Client: How does a small helical protein grip a surface where greasy side chains lie among charged and polar ones? The target is an FHA domain-containing protein from Hyphomicrobiales, possibly just one domain of it.

Target sequence: MSRFNDPEEDRTRVVGTRPGEEEALRLEGDLDTVETQLVMRRSNNPMARLVVIDGHGLGNAKPIYPGTNSIGRDRKNRVALDFGDDTISRIDHAIIVCDDRSLNFRIYDGGKLNPIHVNSVLVTGERELSIGDVIELGSTLLRLEAV

Starting minibinder: QASLSPGEARRRRRLYRRMRIILRIILRILKMYIQSVEDEEEKEMLQELYKIVVIIYEEVLRAEAAQ

Predicted complex (target, then binder):
Amino acid sequence: MSRFNDPEEDRTRVVGTRPGEEEALRLEGDLDTVETQLVMRRSNNPMARLVVIDGHGLGNAKPIYPGTNSIGRDRKNRVALDFGDDTISRIDHAIIVCDDRSLNFRIYDGGKLNPIHVNSVLVTGERELSIGDVIELGSTLLRLEAV
Amino acid sequence: QASLSPGEARRRRRLYRRMRIILRIILRILKMYIQSVEDEEEKEMLQELYKIVVIIYEEVLRAEAAQ
Repeated sequence: MSRFNDPEEDRTRVVGTRPGEEEALRLEGDLDTVETQLVMRRSNNPMARLVVIDGHGLGNAKPIYPGTNSIGRDRKNRVALDFGDDTISRIDHAIIVCDDRSLNFRIYDGGKLNPIHVNSVLVTGERELSIGDVIELGSTLLRLEAV
Repeated sequence: QASLSPGEARRRRRLYRRMRIILRIILRILKMYIQSVEDEEEKEMLQELYKIVVIIYEEVLRAEAAQ
């Protein structure tokens, strides 16, 4: 976070403002602005969410964004399951990749000590995911749900 | 519908807790069974059943917490 010179907190180097929606910077060029954060906002539009349905953290939901979503108990993961399940690996216990063009999700086993399962079936390497699938990581069960 | 007395609520919560424990055992057994199934069509059907049982388990968890 180049916080010191940046935005939000921010600096303003950019002044735009474009009221409109922003990726703009994009295309229309005018919306440059403010929207530095906007560029982040576009990348922060979730495509789904993981809801903890059993285990530590029950009821919590984490967003899944386009691109790569690392999952582990450490806060460095984009999806941090830091609710107390020590059988989840710190980093990259699983990785969900989703592509906003094809609207497909895939989950990858992170190669860690404890395996992952989808709908009770062991994942060896990778597999496709669908909304409604139940994912097991350590002692935690999650469901992939629509936003 | 009518609210339960405190003693009735505690008894109901203990019942839901027992149901939850039983359902967790069922899920574990179902998981083990599904892994042994070779027929892909049957395995897919059983995976859908697993998802349904998980929904039921989740409802019991919620009912337990609400007591």

Consultant: It has to cover the greasy parts without stranding the polar groups. The site combines strands with loops, including the target's Asn119 to Leu122, and two binder helices face it. Every structure and verdict on binding here is computed, not measured.

Client: The first round gives the binder histidine in place of Arg24 and isoleucine in place of Lys43.

Consultant: It is predicted to bind far worse. Arg24, on the first helix, pairs with target Asp54, while Lys43, on the second, rests against target Val121. Histidine is shorter and mostly neutral, so probably cannot maintain that salt bridge.

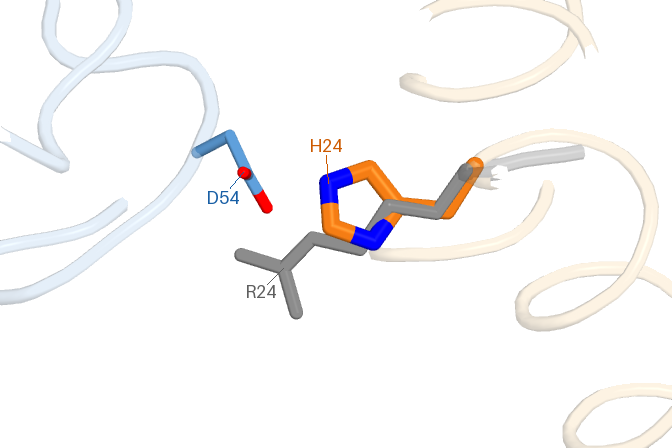
Histidine in place of Arg24 near Asp54, overlaid on the parent pose, with the old side chain gray, the new orange and target residues blue. The close-ups each come from a single predicted structure, whose polar contacts are dashed; the description keeps to bonds found in a majority of the models.

Client: What about arginine in place of Lys43 and serine in place of Lys51?

Consultant: The modelled interface deteriorates sharply, with no dependable placement. Serine lacks the reach and charge that let Lys51 lie against target Asn119 and pair with Asp133, though either mutation could be responsible.

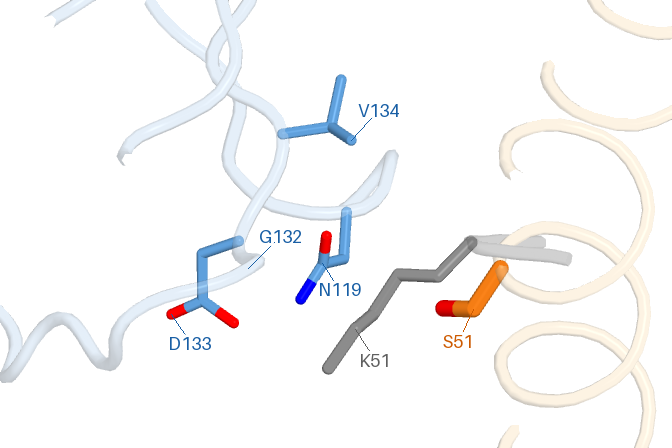
Serine in place of Lys51, beside target Asn119, Asp133 and Val134.

Client: Arginine in place of Gln47, with phenylalanine in place of Leu61?

Consultant: That badly underperforms in silico. Gln47 touches target Asn119 and Val121, and Leu61 meets target Leu58. Both replacements are bulkier, so crowding is plausible.

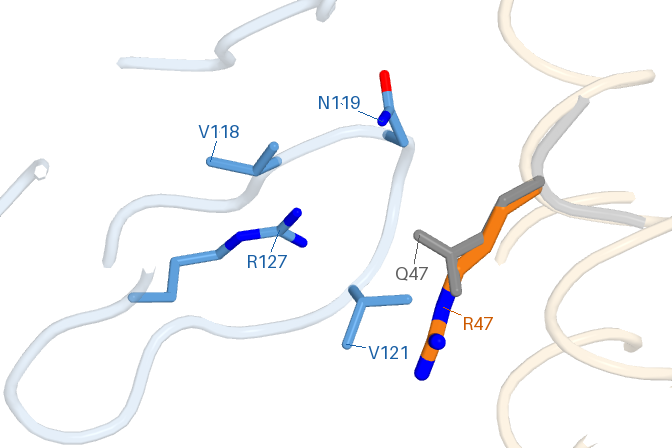
Arginine in place of Gln47 near target Asn119 and Val121, overlaid on the parent pose.

Client: Next come tyrosine in place of Lys31, valine in place of Ile34 and methionine in place of Gln35.

Consultant: These are expected to hurt greatly. Ile34 and Gln35 only graze the target, but Lys31 lies along its His117 and Ser120 and pairs with Glu136. Tyrosine cannot supply that charge.

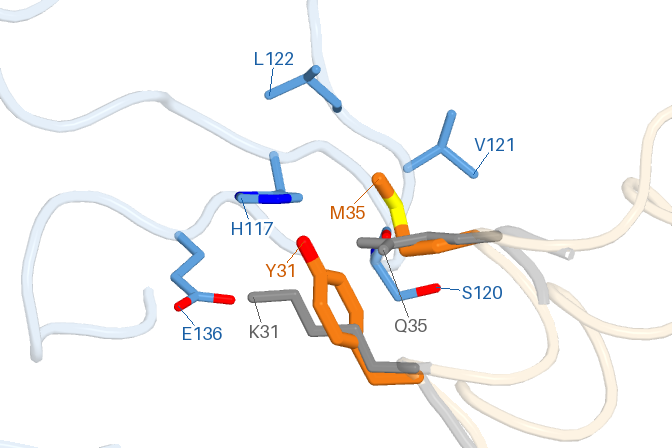
Tyrosine in place of Lys31 and methionine in place of Gln35 near target His117, Ser120 and Glu136, overlaid on the parent pose.

Client: And leucine in place of Lys51, alone?

Consultant: It is predicted to bind worse. Leucine keeps target Asn119 and reaches Val134, and binder Gln35 gains a hydrogen bond to His117. Apparently that does not repay the lost salt bridge with Asp133.

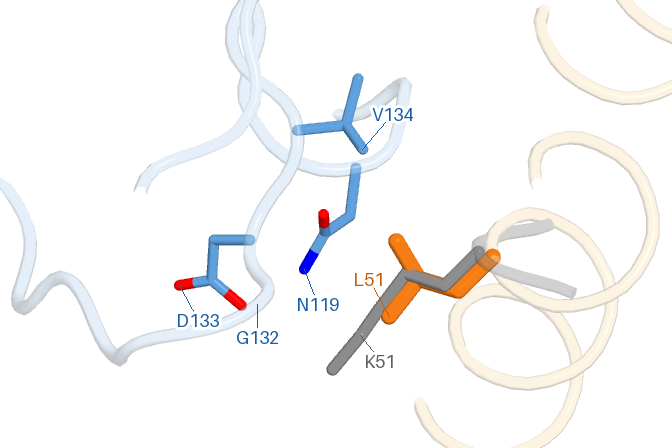
Leucine in place of Lys51, beside target Asn119, Asp133 and Val134.

Client: Suppose tryptophan in place of Tyr50 accompanies leucine in place of Lys51.

Consultant: The pair outperforms the start in silico and becomes the parent sequence. Tryptophan meets the same target residues as tyrosine, Asn119, Ser120 and Val134, while binder Val54 loses touch with Val134. Since leucine alone is unfavorable, the gain points to tryptophan, whose broader ring may cover this patch better.

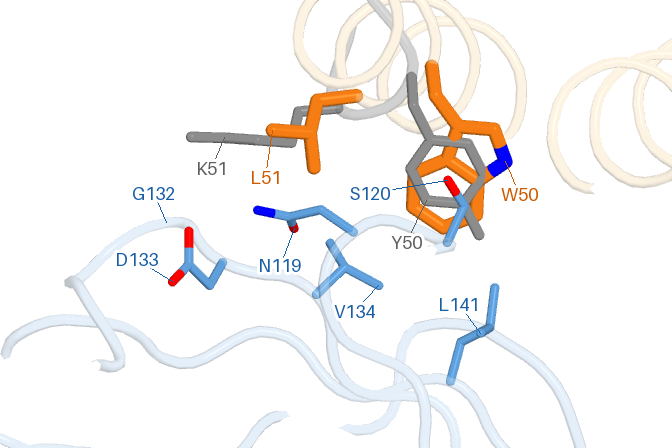
Tryptophan in place of Tyr50 and leucine in place of Lys51, beside target Asn119, Ser120 and Val134.

Client: From there, phenylalanine in place of Leu51, lysine in place of Tyr57 and tryptophan in place of Leu61?

Consultant: Predicted binding is much worse, and the docking is uncertain. Tyr57's hydrogen bond to target Asp54 is given up, and large rings may not fit where the leucines meet target Val134 and Leu58.

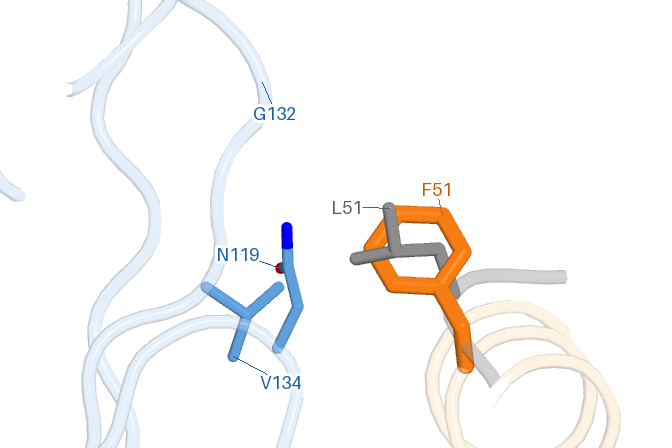
Phenylalanine in place of Leu51, beside target Asn119 and Val134.

Client: How about glutamate in place of Gln35, methionine in place of Tyr57 and phenylalanine in place of Leu61?

Consultant: The modelled interface deteriorates severely. In this parent sequence, Gln35 hydrogen-bonds to the backbone of target Ser120. Glutamate cannot donate such a bond, although the other mutations may contribute.

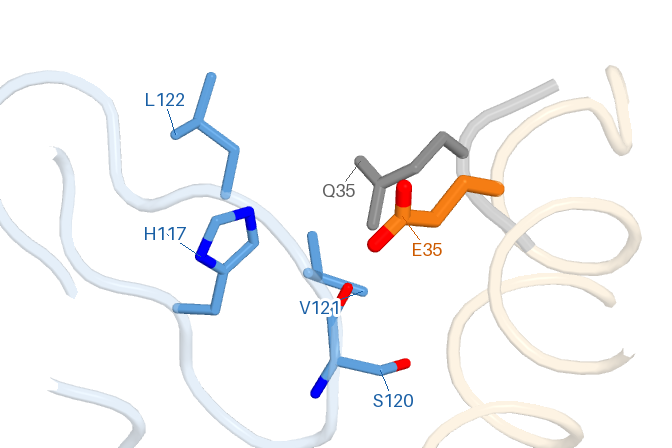
Glutamate in place of Gln35 near target Ser120, overlaid on the parent pose.

Client: Glycine in place of Gln35 and glutamate in place of Tyr57?

Consultant: This too is expected to hurt a great deal. Glycine removes the side chain bonding to target Ser120 and can loosen a helix, while glutamate may be repelled by target Asp54.

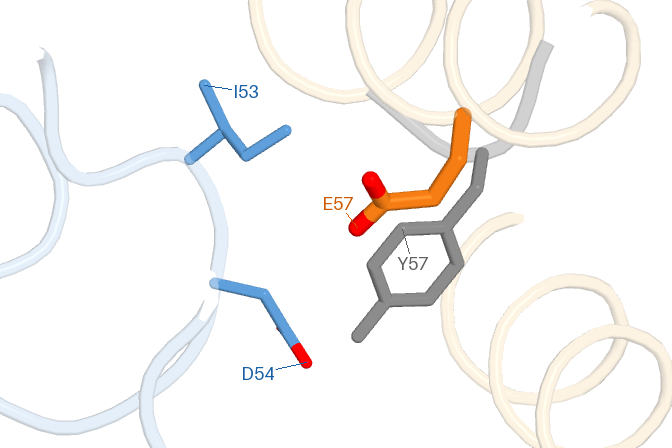
Glutamate in place of Tyr57, beside target Ile53 and Asp54.

Client: What does leucine in place of Tyr57 do?

Consultant: It is predicted to bind better, and is carried forward. Leucine still leans on target Asp54, without the hydrogen bond. Binder Trp50 now reaches target Leu141, while Gln47 leaves Asn119. Perhaps the smaller side chain lets the helix settle differently.

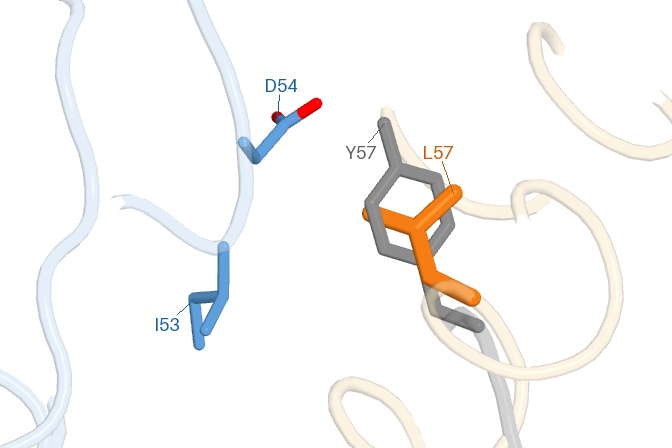
Leucine in place of Tyr57, beside target Ile53 and Asp54.

Client: Now lysine in place of Arg24, asparagine in place of Gln35 and glutamate in place of Ile56.

Consultant: The modelled interface holds about level, so the parent sequence stays. Lysine preserves the salt bridge with target Asp54, and asparagine bonds to the backbone of Leu122 as well as Ser120. Position 56 makes no lasting contact either way.

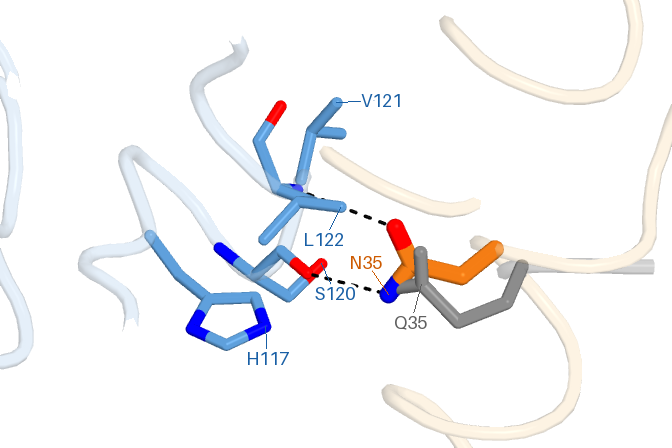
Asparagine in place of Gln35, beside target Ser120 and Leu122.

Client: Arginine in place of Lys31, plus glutamate in place of Leu61?

Consultant: The variant underperforms heavily in silico, with no reliable pose. Arginine retains the charge facing target Glu136 but changes the shape, and glutamate sets an acid against greasy target Leu58. Either could be the trouble.

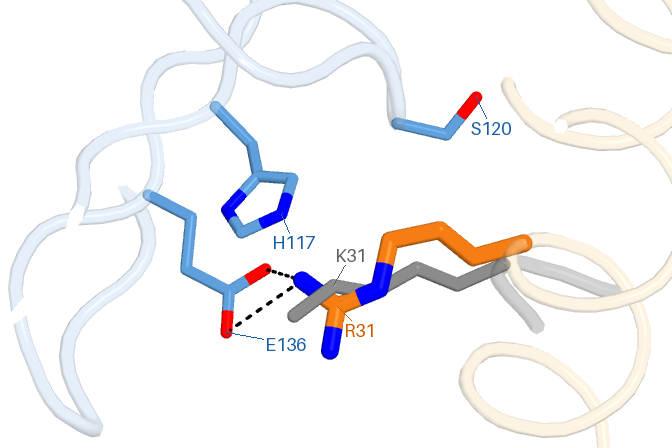
Arginine in place of Lys31, beside target His117, Ser120 and Glu136.

Client: Aspartate in place of Trp50 and threonine in place of Leu51?

Consultant: Far weaker binding is predicted. Trp50 covers target Val134 and Leu141, with Leu51 also on Val134. Small polar side chains would likely leave that hydrophobic patch bare.

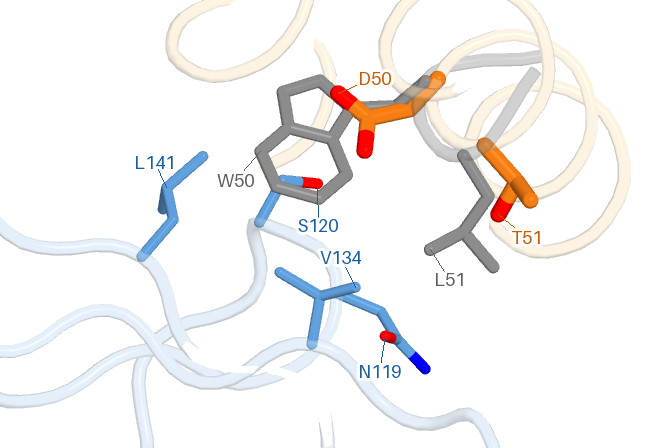
Aspartate in place of Trp50 and threonine in place of Leu51 near target Val134 and Leu141, overlaid on the parent pose.

Client: Take leucine in place of Lys31 and isoleucine in place of Glu58.

Consultant: Together they are expected to hurt severely. Each removes a salt bridge, Lys31's with target Glu136 and Glu58's with target Arg143, presumably leaving those charges without partners.

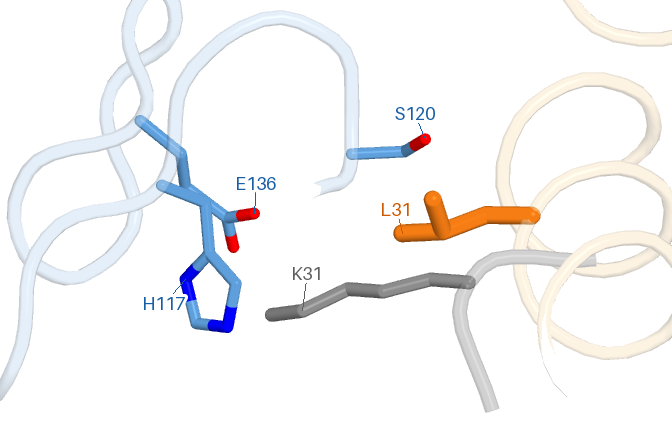
Leucine in place of Lys31, beside target His117, Ser120 and Glu136.

Client: And tyrosine in place of Trp50, restoring the original residue?

Consultant: The modelled interface deteriorates greatly. Tyrosine holds target Asn119 and Ser120 but misses Val134 and Leu141, and binder Glu58 ends up near the like-charged target Glu145. This lone mutation suggests that the larger ring's hydrophobic reach matters.

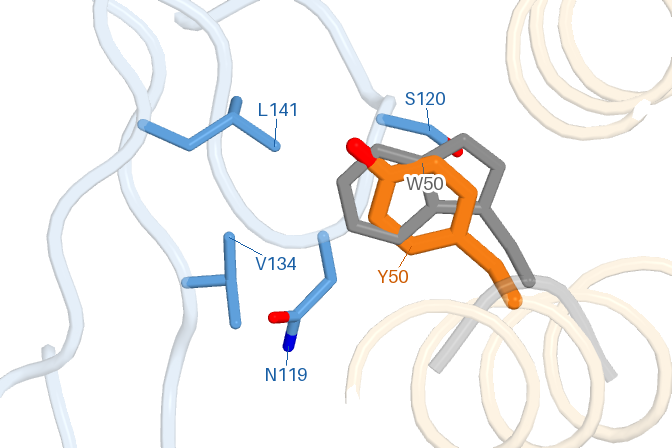
Tyrosine in place of Trp50, beside target Asn119, Ser120, Val134 and Leu141.

Client: Arginine in place of Trp50, isoleucine in place of Leu51 and methionine in place of Leu61?

Consultant: That is predicted to bind far worse. The leucine replacements stay hydrophobic, so the likeliest cause is arginine, which trades the ring over target Val134 and Leu141 for a charge.

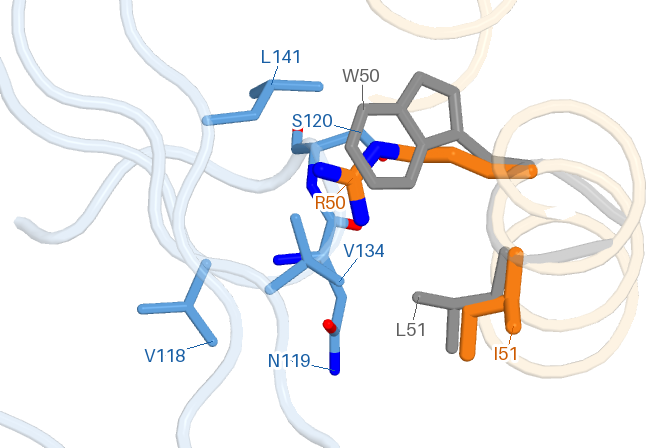
Arginine in place of Trp50 and isoleucine in place of Leu51 near target Val134 and Leu141, overlaid on the parent pose.

Client: What of asparagine in place of Gln35, threonine in place of Gln47 and glutamate in place of Leu49?

Consultant: The modelled interface improves, giving a new parent sequence. Asparagine bonds to the target backbone at Ser120 and Leu122. Position 47 shifts from target Val121 to Asn119, and binder Lys43 regains Val121. Position 49 makes no steady contact. Asparagine also appears in the round with little change, so no single mutation can take the credit.

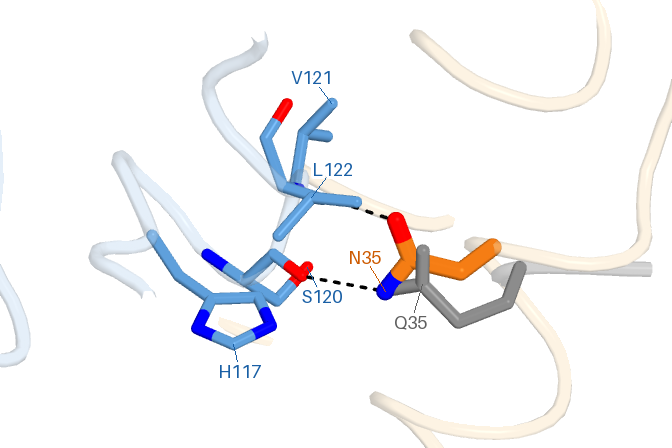
Asparagine in place of Gln35, beside target Ser120, Val121 and Leu122.

Client: Then glycine in place of Lys31, aspartate in place of Asn35 and aspartate in place of Glu58?

Consultant: It underperforms by a wide margin in silico. Glycine forfeits the pairing with target Glu136, Asp35 lacks the amide that bonds to the loop backbone, and Asp58 may fall short of target Arg143.

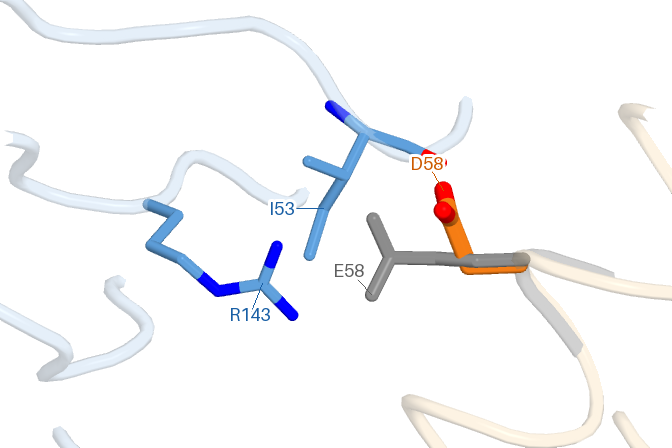
Aspartate in place of Glu58 near target Ile53 and Arg143, overlaid on the parent pose.

Client: Tyrosine in place of Ile34, methionine in place of Asn35 and tyrosine in place of Leu61?

Consultant: Predicted binding is worse. Tyr34 meets target Val121, and Tyr61 adds a hydrogen bond to target Asp54. However, methionine loses the backbone bonds and binder Lys43 leaves Val121, which may outweigh those gains.

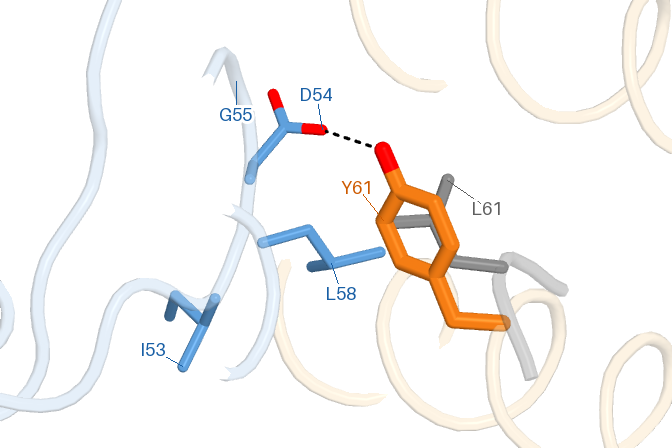
Tyrosine in place of Leu61, beside target Asp54 and Leu58.

Client: Which design comes out best overall?

Consultant: The one carrying Asn35, Thr47, Glu49, Trp50, Leu51 and Leu57. It is predicted to bind far better than the start, with a confidently modelled interface.

Final sequence: QASLSPGEARRRRRLYRRMRIILRIILRILKMYINSVEDEEEKEMLTEEWLIVVIILEEVLRAEAAQ

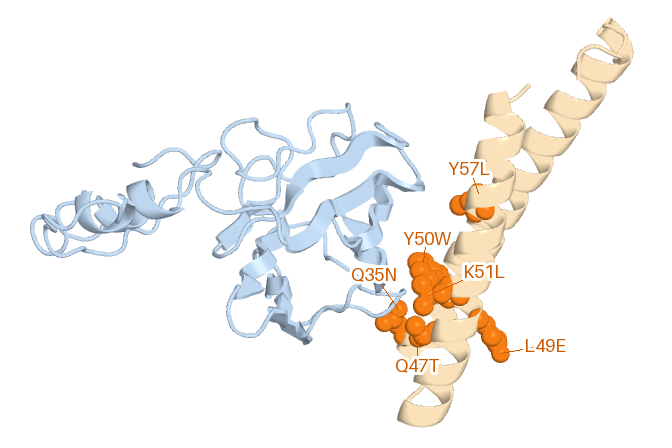
The final complex, target pale blue and binder pale orange, with side chains that differ from the start as orange spheres.

Client: So what does this target want?

Consultant: The predictions favor tryptophan at binder position 50, spanning the target's Asn119, Ser120, Val134 and Leu141, and leucine over tyrosine at 57, beside Asp54. Single mutations support both. Leu51 accompanies the tryptophan but is unfavorable alone.

The remaining evidence comes from combined mutations and is less certain. It favors arginine or lysine at 24 for target Asp54, lysine at 31 for Glu136, and glutamate at 58 for Arg143. An amide at 35 suits the loop backbone, Lys43 and Thr47 rest on target Val121 and Asn119, and leucine at 61 suits target Leu58. The predictions weigh against removing those salt bridges, shrinking or charging position 50, and placing acids at 35, 57 or 61.